# Mutating a nanobody against a Thermaceae methylmalonyl-CoA epimerase

The starting design is a 121-residue nanobody (VHH) that grips its target, methylmalonyl-CoA epimerase from Thermaceae, mainly through CDR3. All structures and outcomes here are computational predictions, assessed at the binding interface rather than measured.

Target sequence: MRLHHVGIAVEDLEEAKARYLLLGFSPLAEGEVAAQGVRVAMLRGEGETLLELLAPLGPDTPVGRFLERRGPGLHHLAFATGQIEEDLARLKAEGAKLIDEVPRPGFGGHRVAFLHPAFGLGVLWELVEA

Starting design: QVQLQESGGGLVQAGGSLRLSCAASGRTSGIIAMGWYRQAPGKERELVATISRDGITDYADSVRGRFTIARDNAKNTVYLQMNSLNPEDTAVYYCNAADPGDDEYVPLFYWGQGTQVTVSS

Numbering is sequential along each chain, not by antibody convention. The binder's Asp102 and Glu104 form salt bridges with an arginine-rich target helix spanning Pro62 to Arg70. Binder Tyr105, Val106, Pro107 and Phe109 cover a largely nonpolar surface that includes target Ala35, Phe66, Ile99, Phe114 and Leu124. From the framework, binder Tyr37 rests on target Pro105, and binder Glu44 pairs with target Arg111.

Each trial mutates the parent, the best design so far, and is compared with it. Mutations always refer to the binder.

## Trial 1: Pro100Asn

Pro100Asn, in CDR3, is expected to help. The proline only leans on target Pro62, whereas asparagine hydrogen-bonds to target Asp60, including its backbone, and packs against Thr61 and Arg65. Binder Arg53 also gains a salt bridge to that aspartate. A small amide probably suits this polar edge better than a ring that cannot donate hydrogen bonds. This design becomes the parent.

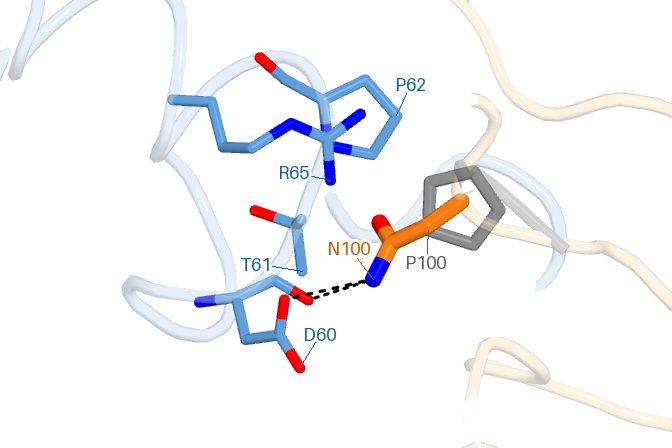
Pro100Asn beside target Asp60, Thr61, Pro62 and Arg65, with the old side chain gray, the new one orange and target residues blue. The close-ups each come from a single predicted structure, whose polar contacts are dashed; the text goes by what most predictions agree on, which may be fewer bonds.

## Trial 2: Asp58Ser

Asp58Ser, in CDR2, is expected to make little difference. The aspartate only grazes target Glu32, and serine has no stable partner. Binder Ile56 loses its packing while CDR3 gains backbone hydrogen bonds to the target helix, changes that may cancel. The parent stays.

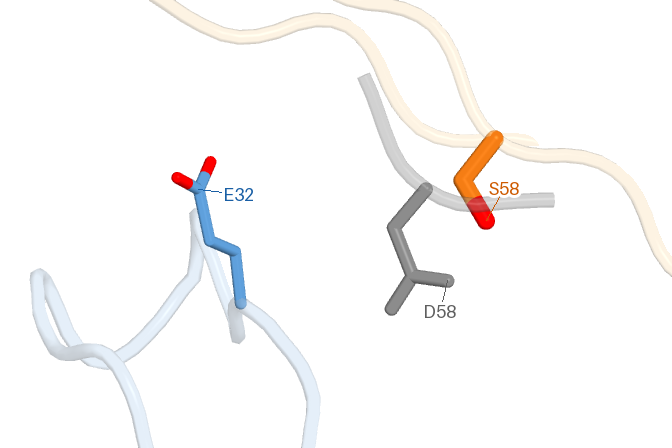
Asp58Ser near target Glu32.

## Trial 3: Asp58Glu + Tyr105Phe

Together, Asp58Glu and Tyr105Phe are expected to help. Binder Glu58 brushes target Glu32, Val33 and Ala34. In CDR3, phenylalanine keeps the contacts tyrosine makes in the parent: packing on target Pro117 and Leu124, and a backbone hydrogen bond to His75. Such similar contacts do not explain the gain, and neither mutation can be credited alone. Both are carried forward.

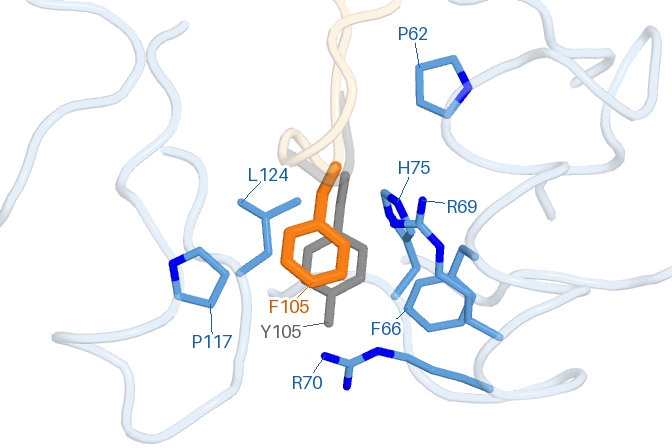
Tyr105Phe among target Phe66, His75, Pro117 and Leu124.

## Trial 4: Ser52Thr

No real change is expected from Ser52Thr in CDR2. Either side chain packs on target Ala34, so the extra methyl appears to be merely tolerated, despite new contacts from binder Thr50 and Glu58 nearby. Serine is retained.

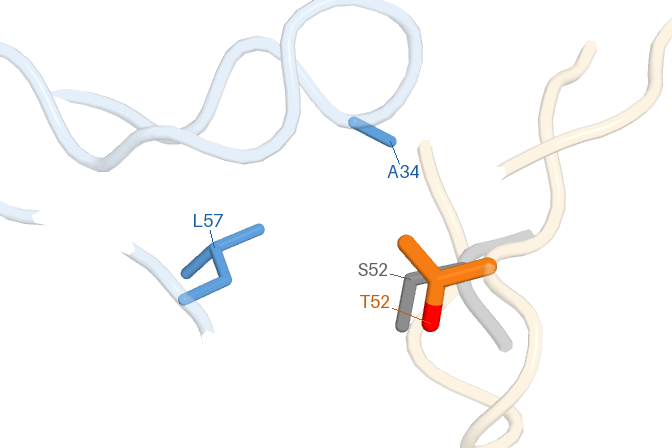
Ser52Thr near target Ala34 and Leu57.

## Trial 5: Arg53Tyr + Pro107Lys

Arg53Tyr + Pro107Lys is expected to hurt severely, and the binder can no longer be placed reliably. In the parent, Arg53 of CDR2 pairs with target Asp60, while Pro107 of CDR3 packs on target Gln36 and Pro62 and hydrogen-bonds through its backbone to Arg104. Losing either the charge pair or the rigid ring could be responsible. Neither mutation is kept.

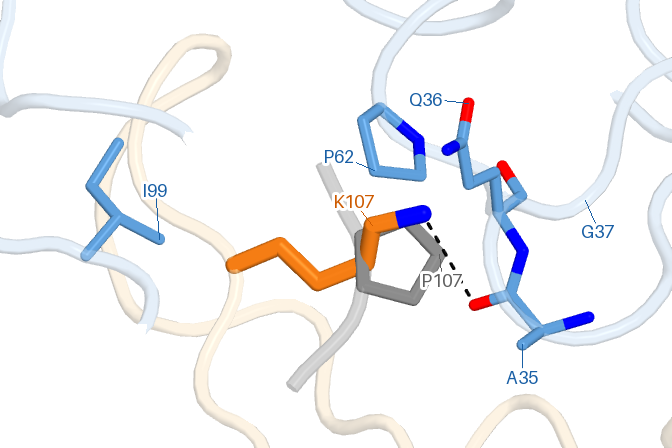
Pro107Lys near target Ala35, Gln36 and Pro62.

## Trial 6: Ile56Pro

Ile56Pro, in CDR2, is expected to hurt. Isoleucine lies against target Glu32 and Leu57, but proline makes no lasting contact. The salt bridge from binder Arg53 to target Asp60 also disappears, suggesting that proline disturbs the loop. The parent stands.

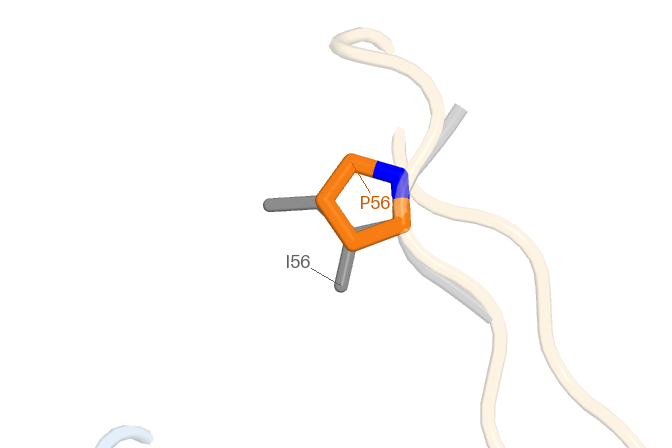
Ile56Pro, with the old binder laid onto the new pose and no target residue close enough to draw.

## Trial 7: Ala33Pro + Gly101Ser

Combining Ala33Pro with Gly101Ser is expected to hurt badly, leaving the pose uncertain. In the parent, Ala33 of CDR1 packs on target Ala34, and Gly101 of CDR3 skims target Arg65. Both mutations restrict the backbone and could reshape their loops, but this trial cannot separate them. Both are dropped.

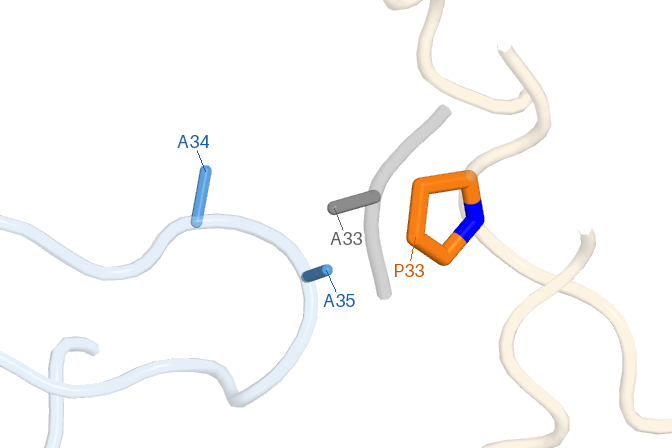
Ala33Pro beside target Ala34 and Ala35.

## Trial 8: Glu104Pro

Glu104Pro, in CDR3, is expected to hurt. In the parent, the glutamate has only glancing contact with target Pro62 and Arg65. Proline packs on target Ile99, but the adjacent binder Phe105 comes off target Pro117 and Leu124. A stiffer backbone may displace that aromatic ring, so glutamate stays.

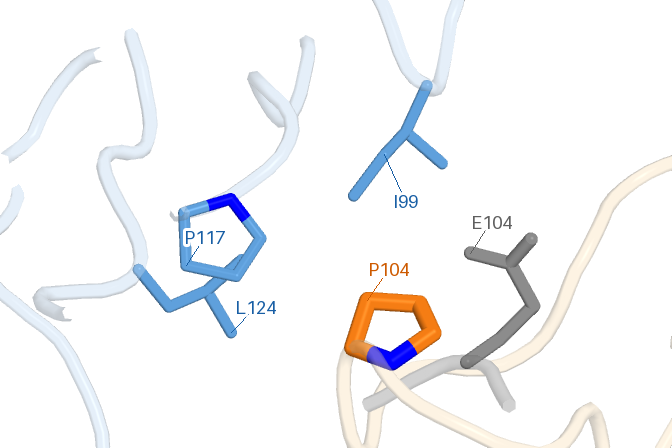
Glu104Pro near target Ile99, Pro117 and Leu124.

## Trial 9: Gly101Ser

On its own, Gly101Ser is expected to hurt. Serine, like glycine, scarcely reaches target Arg65, so the contacts offer no explanation; the loop may need glycine's flexibility. The loss is smaller than in trial 7, suggesting that Ala33Pro added to the damage there. The parent is unchanged.

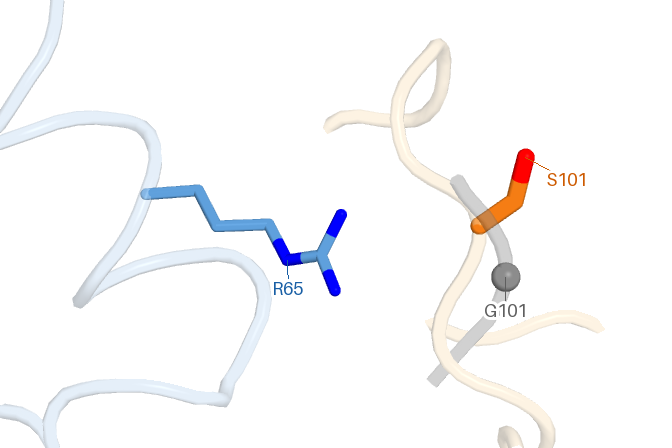
Gly101Ser beside target Arg65.

## Trial 10: Phe109Gly

Removing a CDR3 ring with Phe109Gly is expected to hurt. Phenylalanine packs on target Ala35 and Arg104, which glycine cannot reach. Binder Phe105 also shifts from target Pro117 and Leu124 toward Arg65 and Arg69, so the lost ring may both cover the target and steady the loop. The mutation is discarded.

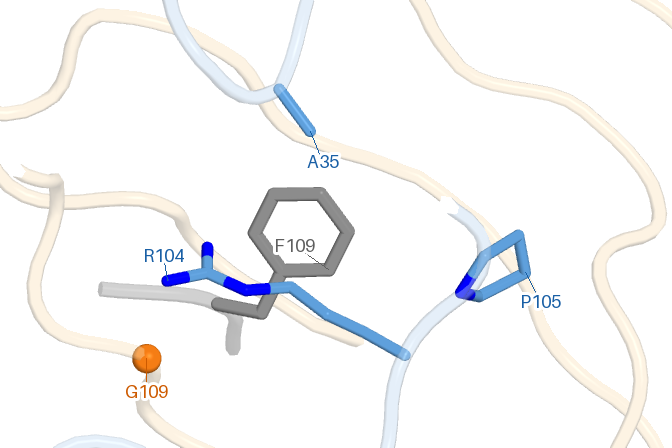
Phe109Gly near target Ala35, Arg104 and Pro105.

## Trial 11: Val106Leu + Phe109Gln

Val106Leu + Phe109Gln, both in CDR3, is expected to hurt greatly, and no dependable pose emerges. The parent's valine sits on target Ile99 and Phe114, where leucine may be too long. Glutamine lacks the flat face that phenylalanine offers target Ala35 and Arg104. Either could account for the loss, and neither is adopted.

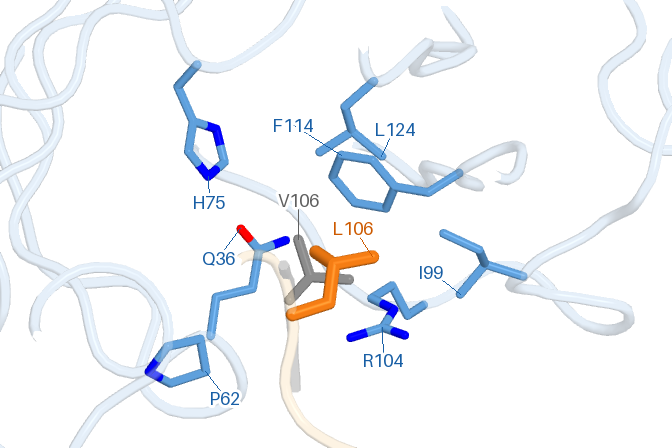
Val106Leu among target Ile99, Phe114 and Leu124.

## Trial 12: Ile32Phe

Ile32Phe, in CDR1, is expected to help substantially. Isoleucine is only loosely in touch with the target around Ala34 to Gly37, Asp60 and Pro62. Phenylalanine packs against target Ala35, Gln36, Gly37, Thr61 and Pro62, apparently filling the gap between these two segments.

Binder Glu58 gains a hydrogen bond to the backbone of target Ala34, and binder Asp103 a salt bridge to target Arg69, although binder Asn100 gives up hydrogen bonding to target Arg65. This design is the new parent.

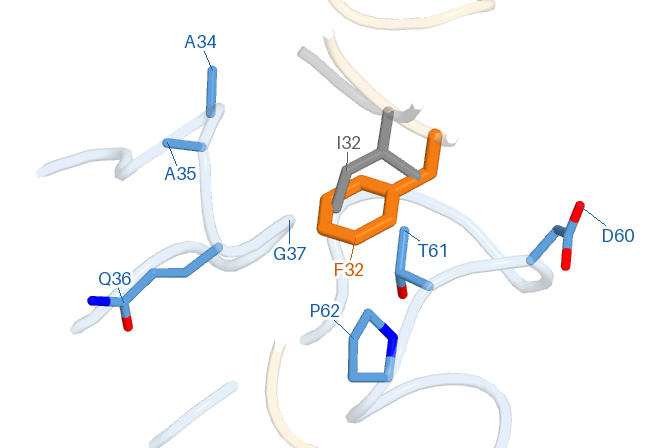
Ile32Phe among target Ala35, Gln36, Gly37, Thr61 and Pro62.

## Trial 13: Pro107Glu

Pro107Glu is expected to hurt severely, with no trustworthy placement of the binder. The parent's proline nestles against target Gln36 and Pro62, with its backbone bonded to Arg104. Since the lysine variant of trial 5 also loses its pose, this site probably needs a compact, rigid residue rather than a charge of either sign. Proline remains.

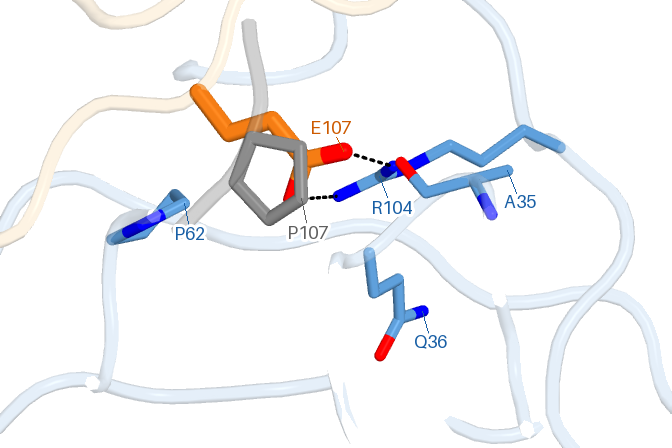
Pro107Glu near target Gln36, Pro62 and Arg104.

## Trial 14: Asp99Ala

Asp99Ala, in CDR3, is expected to be neutral. Neither side chain holds a contact with the target. Binder Glu104 gains packing on target His116, while binder Asp103 loses its salt bridge to target Arg69. The parent is kept.

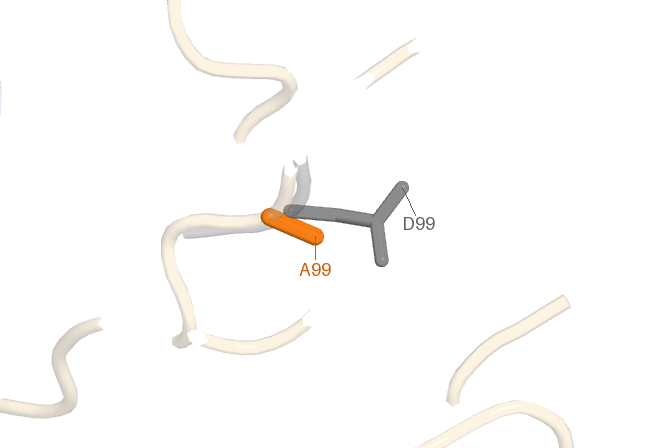
Asp99Ala, with no target residue close enough to draw.

## Trial 15: Glu104Asp

Shortening a side chain with Glu104Asp is expected to hurt. Aspartate keeps the packing on target Ile99 and adds a hydrogen bond to His116, but binder Gly101 loses its backbone bond to target Arg65. As with proline in trial 8, a shorter residue here may unsettle the rest of CDR3. The mutation is set aside.

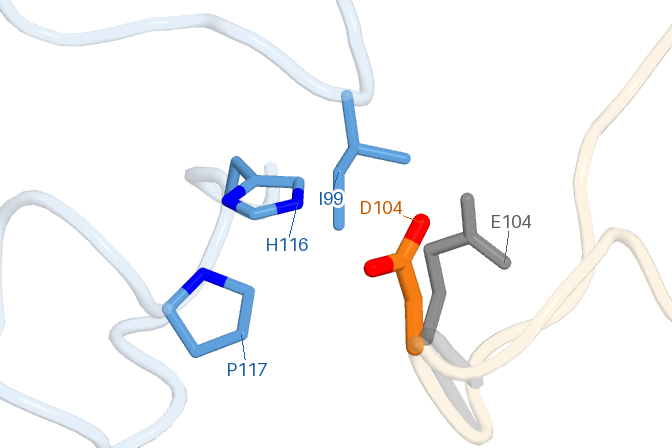
Glu104Asp near target Ile99, His116 and Pro117.

## Trial 16: Glu104Asp + Phe105Tyr

Glu104Asp + Phe105Tyr is expected to hurt considerably. The aspartate leaves target Ile99 and only brushes Pro62. The parent's phenylalanine packs along target Arg65, Phe66, Arg69 and Arg70; tyrosine hydrogen-bonds to Arg70 but no longer packs on Arg65 or Arg69. Binder Asp102 also loses its backbone bond to target Arg69. Tyrosine thus seems to compound the aspartate's cost, and the parent stays.

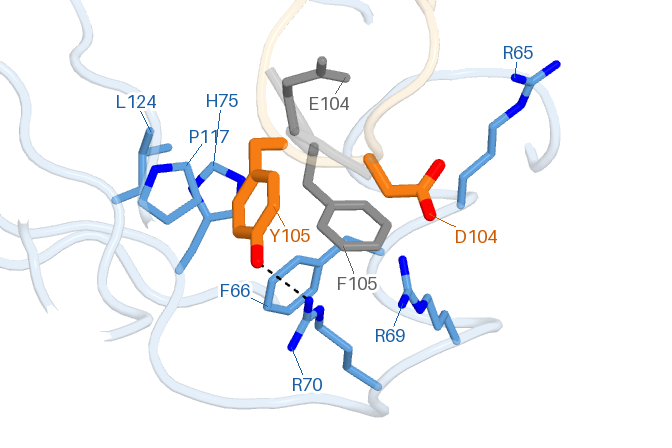
Glu104Asp + Phe105Tyr near target Arg65, Phe66, Arg69 and Arg70.

## Trial 17: Asp99Ala + Phe105Tyr

Asp99Ala + Phe105Tyr is expected to neither help nor hurt. Alanine again has no stable target contact. Tyrosine packs on target Arg65, Phe66 and Arg69, hydrogen-bonds to Arg69 and keeps the backbone bond to His75. Because Asp99Ala alone is neutral, either ring appears acceptable while binder Glu104 is present. Neither mutation is carried forward.

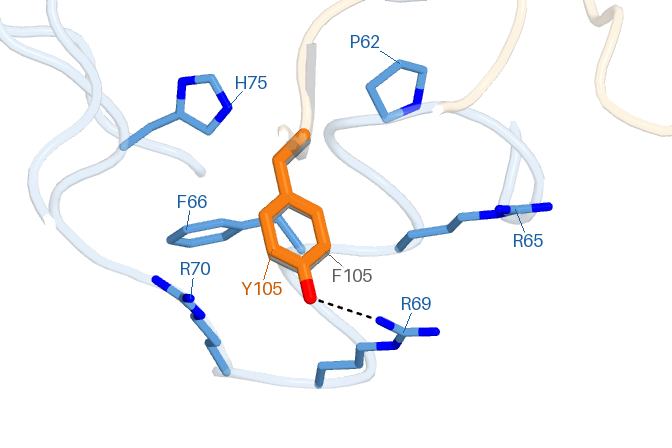
Phe105Tyr beside target Arg65, Phe66, Arg69 and His75.

## Trial 18: Leu108Glu

Leu108Glu, in CDR3, is expected to hurt markedly. Leucine only grazes target Ile99, and glutamate finds no partner. Yet the loop's contacts rearrange: binder Glu104 moves from target Ile99 to the helix, pairing with Arg70, while binder Asp102 and Asp103 lose their hold on target Arg69. The leucine may support the loop's shape, and it is retained.

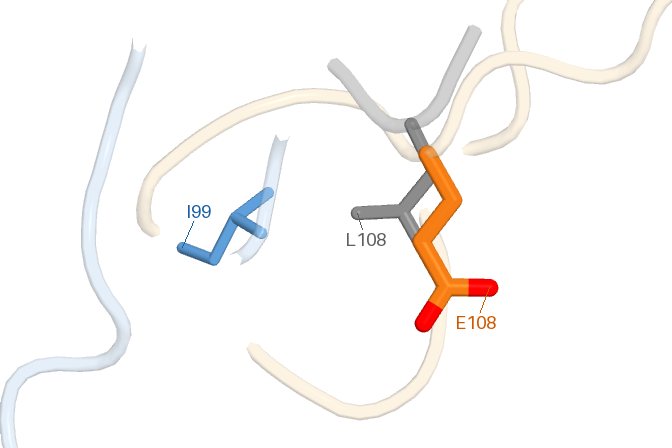
Leu108Glu near target Ile99.

## The final design

The best design is that of trial 12, carrying Ile32Phe + Asp58Glu + Pro100Asn + Tyr105Phe. It is predicted to bind far better than the starting design, with a confidently modelled interface.

Final design: QVQLQESGGGLVQAGGSLRLSCAASGRTSGIFAMGWYRQAPGKERELVATISRDGITEYADSVRGRFTIARDNAKNTVYLQMNSLNPEDTAVYYCNAADNGDDEFVPLFYWGQGTQVTVSS

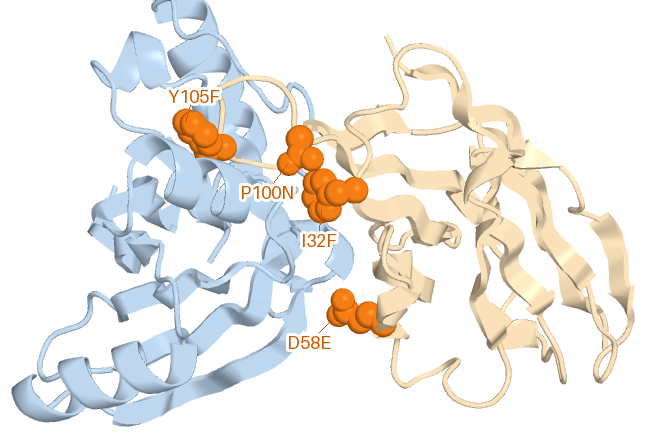
The final complex, with the target pale blue, the binder pale orange and side chains that differ from the start as orange spheres.

## What this target wants from a binder

The predictions favor an aromatic ring at binder position 32, wedged between target Ala35 to Gly37 and Thr61 to Pro62, and a small amide at binder position 100 to bond with target Asp60. Binder Arg53 pairs with the same aspartate, while binder Asp103 and Glu44 meet target Arg69 and Arg111, though these charges are not tested singly.

CDR3 supplies most of the remaining packing. The favored pattern is phenylalanine or tyrosine at binder position 105 against the target helix, valine at 106 on target Ile99, Phe114 and Leu124, proline at 107, and a large ring at 109 over target Ala35 and Arg104. Binder Gly101, Glu104 and Leu108 make modest contacts but appear to preserve the loop's shape. Binder positions 52, 58 and 99 tolerate the small changes tried.

The predictions argue against charged residues at binder positions 107 and 108, proline at 56, 104 and probably 33, and shortening the side chains at 104 or 109. A new local contact does not appear to be worth displacing the rest of CDR3.